Mutating a minibinder against an AMP-binding enzyme

The starting design was a 73-residue minibinder of three helices, modelled against an AMP-binding enzyme from Aeromonas hydrophila, possibly just one domain of that protein. All the structures and outcomes here are computational predictions, with no experiment behind them.

Target sequence: SWGENIQPETIEQRLVDHPAVAQALVVPMPSDEWGQRPAAFIDWHGEPVPDSELAAWIRNALPGFMVPDHWLPWPDLGGNLKPSRQRLGKIAQQQTTRARQAE

Starting binder sequence: MSEAEEDMAFAAESASLWEKYVKLYEKTGDPKYKKIANYLAKLTELLIKFLSVKDRKERKKLADEIDKILDKL

The predicted pose of the binder on its target:
């Protein structure tokens, strides 16, 4: 439903404030009837801390719905997805036309 | 930017576009936007799984599923 926005940058900033976290990227993962739950990719300065520590760290400063449901290591494998990404770019261009028509 | 980071950006772009189509559906009630949003939700899920999986056969299967979803959009 409308009104529950995940702001990935806000969650990312809180995560990188933690001393163990070097980088964080948050993707709002669509769930059930159009809700979204954050998925967090974490790159560590050194030794990782448990997901529960990061969850508590976030909960201490941000609303509970912003606590990631998925905690994932920073990916080290790329794929050959560039053509697929270019196709999504074309769909995004069509989104601008559709948004204008809906206004 | 590494290839993995480019794929992470792809996932973020998919999620962003999903959100825009959800808003279009909520604004208009037009079922075409609901259909597109549902495909984008699946696309985002597949991309996050692709980023998480190390097995080469499973990654290929996910890449094929990603392309099939894009065919529907």
């Amino acid at each position: 439903s409308w009104g529950e926005n995940i702001q990935p940058e806000t969650i990312e900033q809180r995560l990188v404030d933690h001393p163990a976290v070097a980088q964080a990227l948050v993707v709002p993962m669509p769930s059930d009837e159009w809700g979204q739950r954050p998925a967090a990719f974490i790159d560590w300065h050194g030794e990782p801390v448990p997901d529960s520590e990061l969850a508590a760290w976030i909960r201490n400063a941000l609303p509970g719905f912003m606590v990631p449901d998925h905690w994932l290591p920073w990916p080290d494998l790329g794929g050959n997805l560039k053509p697929s990404r270019q196709r999504l770019g074309k769909i995004a261009q069509q989104q601008t036309t559709r948004a204008r028509q809906a206004e | 930017m590494s290839e993995a980071e480019e794929d992470m950006a792809f996932a973020a772009e998919s999620a962003s576009l999903w959100e825009k189509y959800v808003k279009l559906y909520e604004k208009t009630g037009d079922p075409k936007y609901k259909k597109i949003a549902n495909y984008l939700a699946k696309l985002t899920e597949l991309l996050i799984k692709f980023l998480s999986v190390k097995d080469r056969k499973e990654r290929k299967k996910l890449a094929d599923e990603i392309d099939k979803i894009l065919d529907k959009l």

The binder's first helix made much of the interface. Its M8 sat among the target's L25, F41, W74 and P75, its F10 and L17 lay along the target helix bearing L88, and its W18 reached target P30, W34 and Q36. The second helix covered target V27, M29 and P30 and met the loop around G79. The third offered D67 and D71 as salt-bridge partners for target R87.

The first candidate carried D7→V in the binder's first helix, where the aspartate had hydrogen-bonded to the backbone of target G79 and rested against L81. Predicted affinity was far lower than for the starting design. The variant could not be placed reliably on the target. Valine has no polar group to offer this loop and is a poor helix former, and either may have mattered.

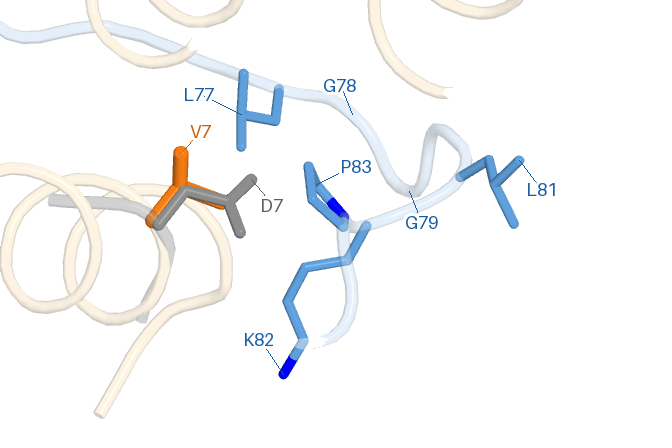
Binder mutation D7→V beside target G79 and L81, with the old side chain in gray, the new one in orange and the target's residues in blue. Only one of the repeated predictions is pictured each time, with dashes for its possible hydrogen bonds; the text goes by what most predictions agree on, which may be fewer bonds.

One turn along, F10→Q replaced a ring that lay against target L81, S84, R85 and L88. This was expected to hurt binding badly. No dependable pose emerged, probably because a polar amide is a poor substitute for a broad hydrophobic face beside leucines.

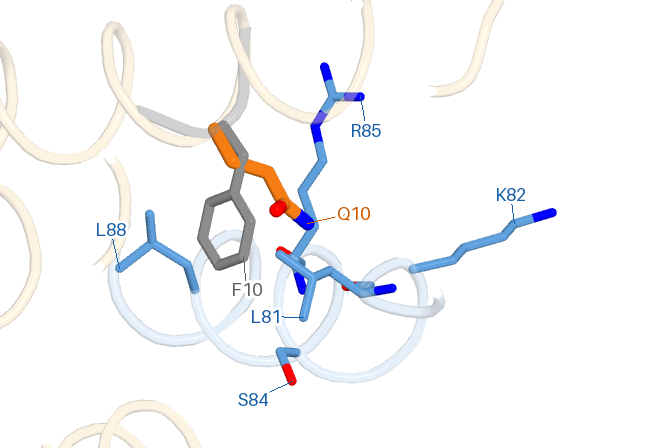
F10→Q laid onto the earlier design's pose, near target L81, S84, R85 and L88.

Binder E13 formed a salt bridge with target R85, and E13→L exchanged its charge for a hydrocarbon side chain. The result was a much lower predicted affinity. The binding position became uncertain, which suggests that the arginine needed an acidic partner more than a greasy neighbor.

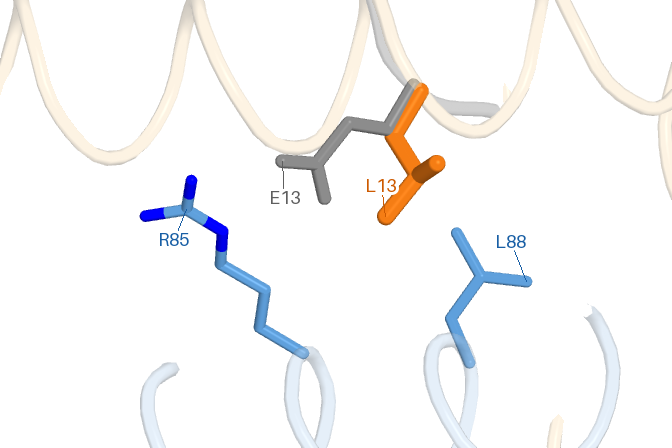
E13→L overlaid on the earlier design's pose, with target R85 and L88.

Near the start of the first helix, A4→S added a hydroxyl to an alanine tucked against target P75 and D76. Predicted affinity fell steeply. With no trustworthy complex to inspect, the reason is unclear, though a snug spot beside proline may suit a plain methyl group better than a polar one.

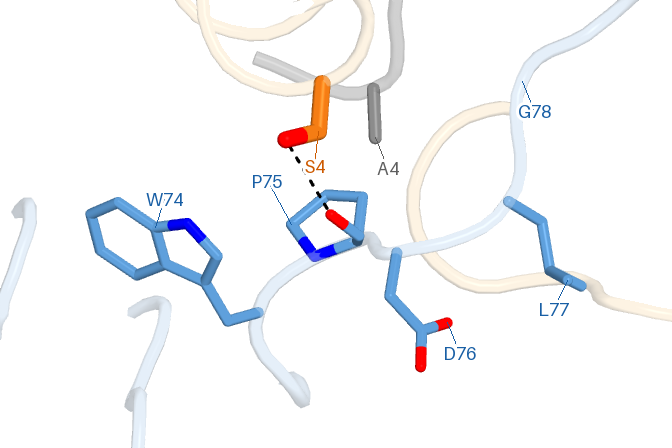
A4→S beside target W74, P75 and D76.

In the binder's second helix, F50 leaned on target G79 and L81, and the next candidate carried F50→K. It was expected to bind far more weakly. The model found no convincing placement. A flexible, charged lysine presumably could not support the target's loop as the flat ring had.

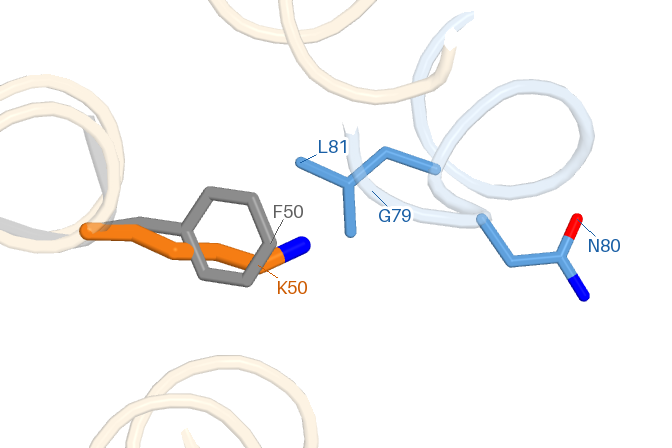
F50→K superimposed on the earlier design's pose, next to target G79, N80 and L81.

The mutation E19→Q swapped an acid for an amide at a first-helix position that only grazed target N5 and Q36. Predicted affinity was higher, and this candidate became the best design so far. Q19 hydrogen-bonded to target Q36. Elsewhere, binder A15 met target P28, L17 met I91, and Y21 formed a hydrogen bond to the backbone of Q95. An amide can both donate and accept hydrogen bonds, so it may have paired more readily with the target's glutamine and helped seat the helix. Q19 was carried forward.

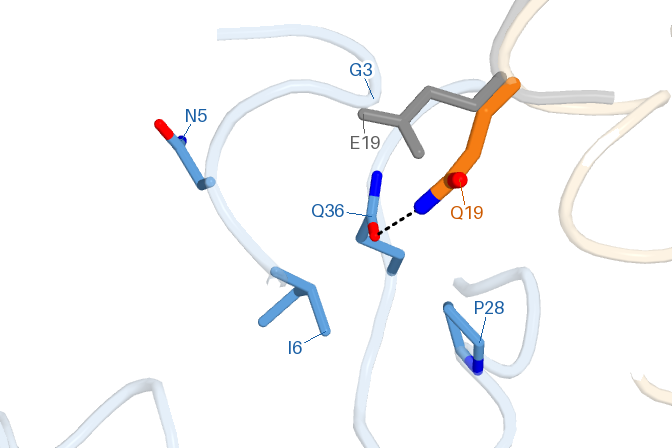
E19→Q with target N5, P28 and Q36.

On that background came E45→I, at a second-helix glutamate in faint contact with target M29. Against the best design so far, predicted affinity was much lower. No reliable pose was obtained, and so light an original contact does not explain the loss. A nearby methionine was evidently no guarantee that a hydrophobic residue would suit.

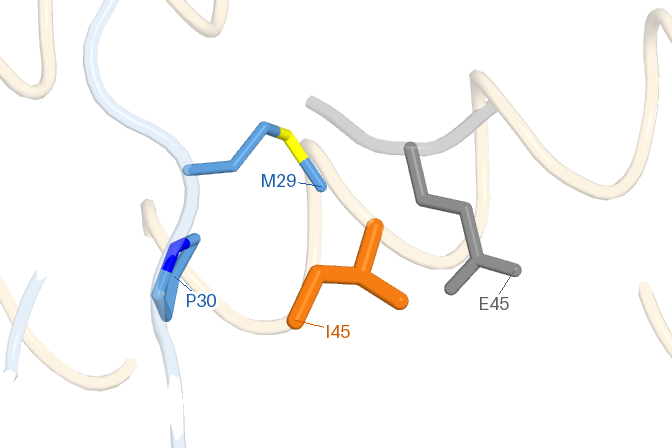
E45→I near target M29 and P30.

With A4→E, the alanine against target P75 and D76 became a longer, acidic residue. The mutation was expected to hurt considerably. E4 still touched P75, but binder D7 lost its hydrogen bond to target G79, F50 lost contact with G79, and R59 lost its hydrogen bond to the backbone of L77. As with serine, a larger and more polar side chain seemed to fit poorly, here disturbing the neighboring loop contacts.

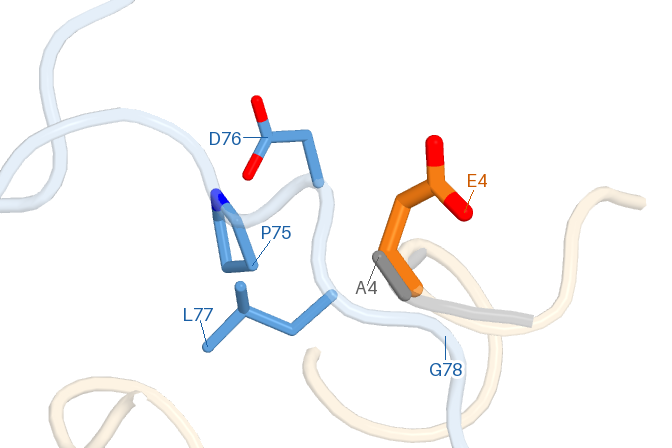
A4→E beside target P75, D76, L77 and G78.

Next, D7→W put a large ring in place of the aspartate that contacted target G79 and L81. Predicted affinity was lower, though the drop was smaller than valine had caused earlier. The pose shifted, and W7 spread across target L77, K82, P83, R85 and L88. Binder E3 gained a salt bridge with target K82 and E5 reached W74, while A4 left D76 and F10 left L81 and S84. The new surface apparently did not repay what was displaced. Both replacements suggest that this position preferred its small acid.

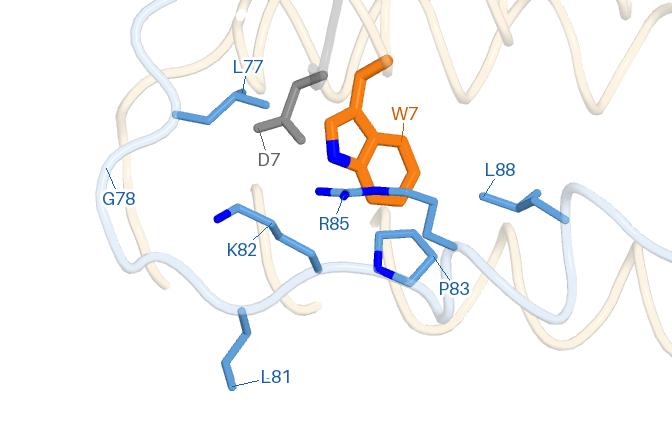
D7→W among target L77, L81, K82, P83, R85 and L88.

Further along the first helix, W18→L shrank a side chain that rested on target P30 and Q36. A far lower predicted affinity followed. The variant had no well-defined position on the target. Aromatic rings stack well on proline, and leucine likely lacked the reach and flat face to do the same job.

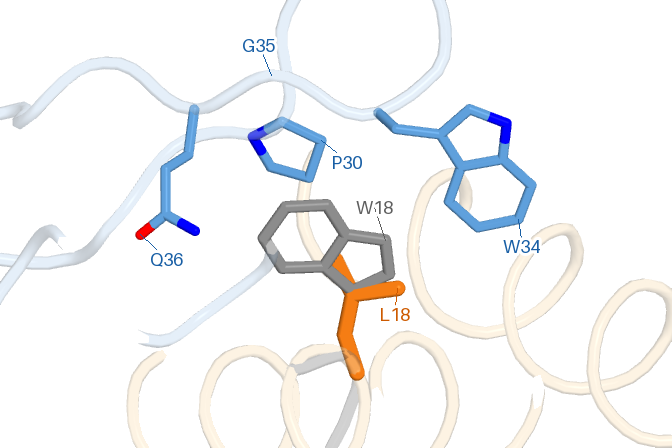
W18→L laid onto the earlier design's pose, with target P30, W34 and Q36.

The mutation F10→E placed an acid where the ring had contacted target L81, S84, R85 and L88. This was expected to weaken binding greatly. E10 stayed against R85 and L88 and formed a salt bridge with R85, as did binder E6 and D7. However, the bridge from binder E13 to R85 disappeared, and binder L24 and K27 lost touch with target R98 and A102. Taken with the glutamine result, this suggests that position 10 needed hydrophobic bulk, which added charge pairing could not replace.

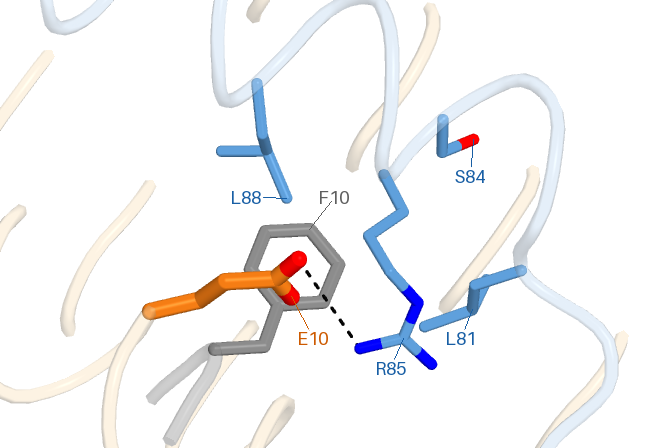
F10→E with target L81, S84, R85 and L88.

Binder A12 only brushed target V27, and A12→V enlarged it modestly. Predicted affinity was essentially unchanged, so the alanine stayed. V12 made contact with target L25. There seemed to be room for it, but little to gain.

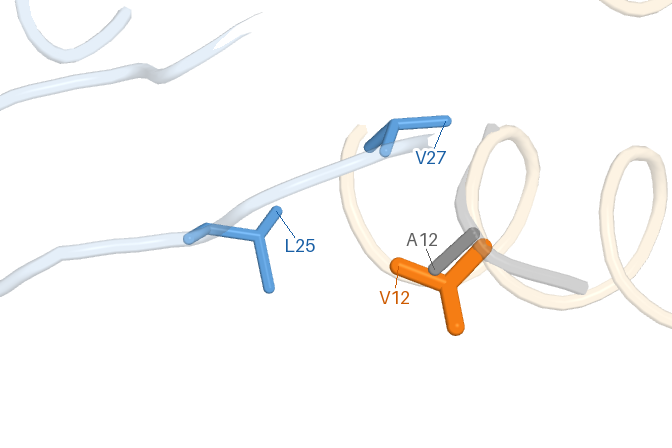
A12→V near target L25 and V27.

At the far end of the first helix, K27→R altered a lysine lying against target A102. The swap was expected neither to help nor to hurt, and it was not kept. R27 merely skimmed target A99, A102 and E103. This peripheral site probably made little distinction between long, positive side chains.

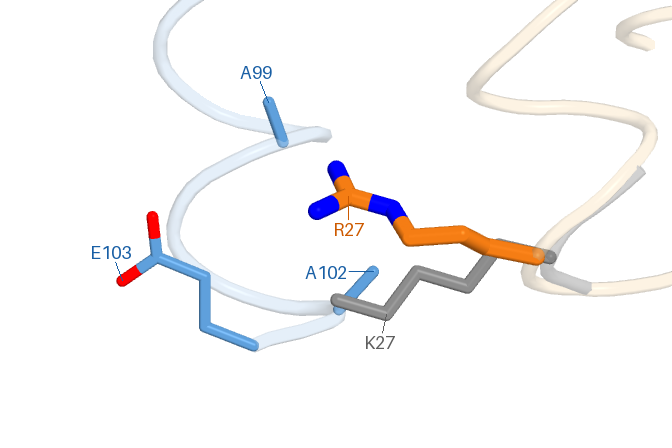
K27→R beside target A99, A102 and E103.

Another candidate, A11→Y, introduced an aromatic ring at an alanine that was just within reach of target V27. Predicted affinity dropped sharply. No credible pose remained, plausibly because tyrosine would not fit between the helix and the target's strand. A residue with little contact may still need to be small.

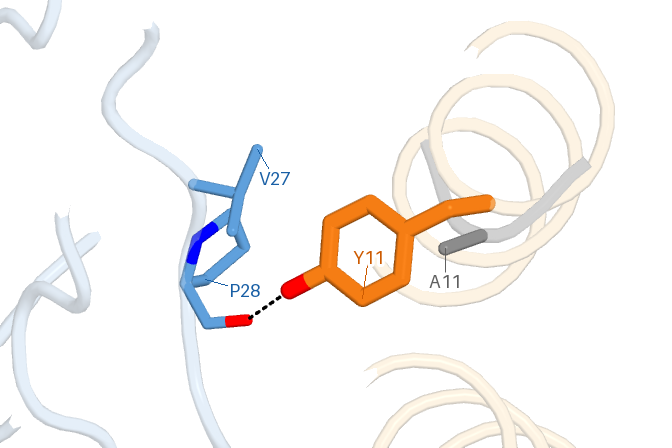
A11→Y next to target V27 and P28.

The mutation M8→I changed the shape of the binder side chain nestled among target L25, F41, W74 and P75. Predicted affinity was much higher, making this the best design so far. I8 kept the same partners, but its surroundings rearranged. Binder A4 and E5 reached target W74, and E3 formed a salt bridge with K82. Meanwhile A4 left target D76, and D7 gave up G79 and L81 for L77 and a salt bridge with K82. The shorter, stiffer isoleucine may have let the helix settle more closely into this hydrophobic patch. The hydrogen bond to G79 was thus dispensable in this arrangement. I8 was carried forward with Q19.

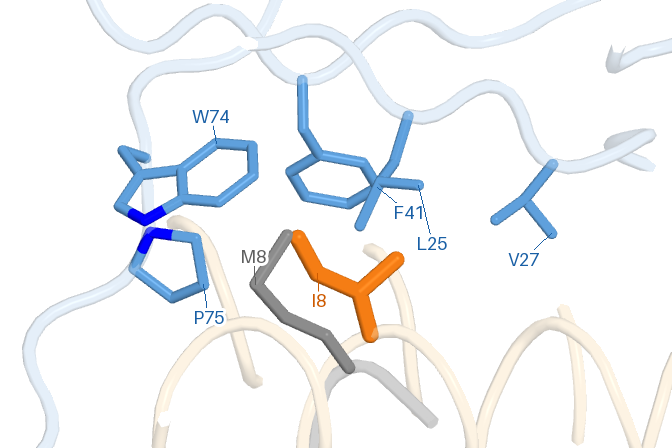
M8→I among target L25, V27, F41, W74 and P75.

In this new setting A4→E was tried again, with the alanine now against target W74 and P75. Once more, predicted affinity was far lower. E4 touched target P75, L77 and G78 and hydrogen-bonded to the G78 backbone. Binder D7 regained its bond to G79, and F10 its contact with L81, but the salt bridges from E3 and D7 to target K82 were lost. Glutamate appeared to undo part of the rearrangement, again pointing to a need for a small, nonpolar residue here.

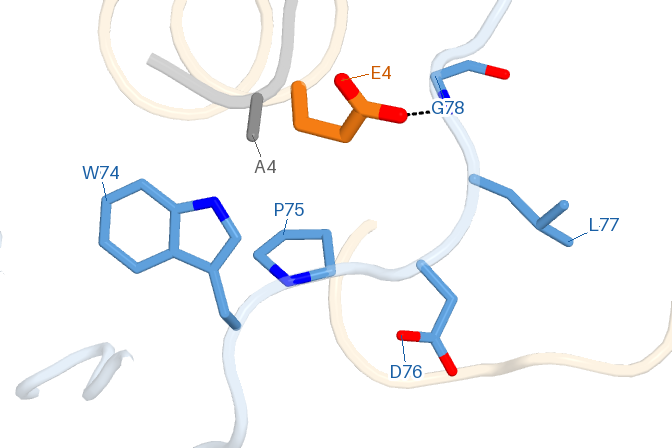
A4→E with target W74, P75, L77 and G78.

Binder K20 lay against target Q95, and K20→A trimmed it to a methyl group. The expected effect on binding was negligible, and lysine was retained. A20 still touched Q95, so the long chain and its charge were probably contributing little.

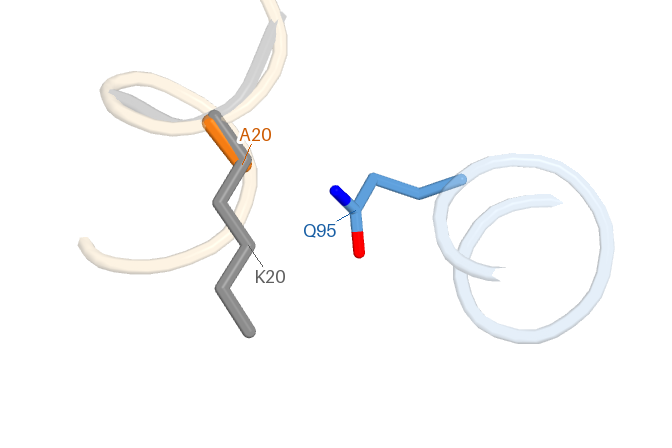
K20→A beside target Q95.

The mutation E5→Q neutralized a first-helix glutamate resting on target L25 and W74. Predicted affinity stayed about level, and the mutation was not adopted. Q5 preserved those contacts and added a hydrogen bond to target Q23. At an exposed edge, such a bond may do little more than replace one to water.

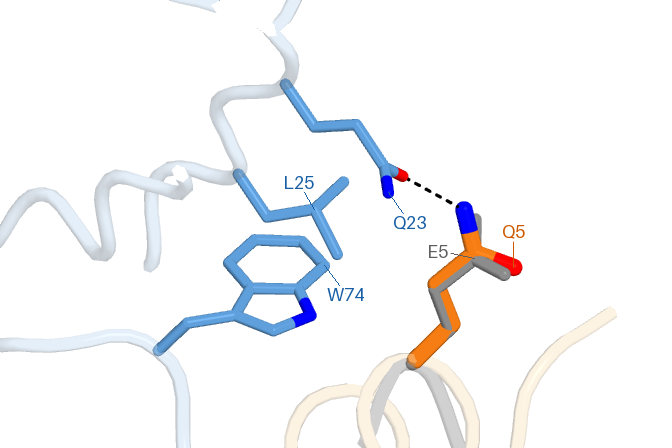
E5→Q with target Q23, L25 and W74.

The best design overall combined M8→I and E19→Q. Its predicted affinity was far higher than that of the starting design, and its interface was modelled with confidence.

Final binder sequence: MSEAEEDIAFAAESASLWQKYVKLYEKTGDPKYKKIANYLAKLTELLIKFLSVKDRKERKKLADEIDKILDKL

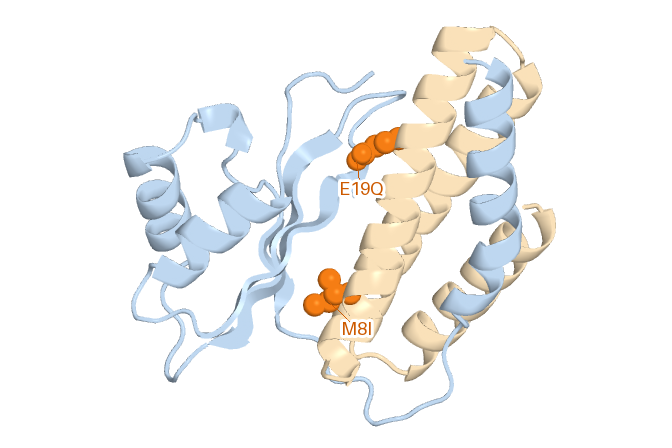
The whole final complex, with the target in pale blue, the binder in pale orange and the side chains that differ from the start as orange spheres.

For this target, the predictions favor a binder with well-fitted hydrophobic anchors. Position 8 did best with isoleucine against target L25, F41, W74 and P75. Aromatic rings were preferred at position 10 beside target R85 and L88, at 18 over P30, and at 50 against the loop around K82. Around these, the predictions favor aspartate at 7 near target K82, glutamate at 13 for R85, glutamine at 19 for Q36, and alanine at 4 and 11. Binder positions 5, 12, 20 and 27 tolerated the substitutions tried, without benefit.

The changes to avoid, by these predictions, are polar or smaller replacements for the aromatic anchors, extra bulk at 4 and 11, and hydrophobic replacements for the acids at 7, 13 and 45. New contacts alone were a poor guide, since a salt bridge or hydrogen bond could appear while predicted affinity stayed flat or fell.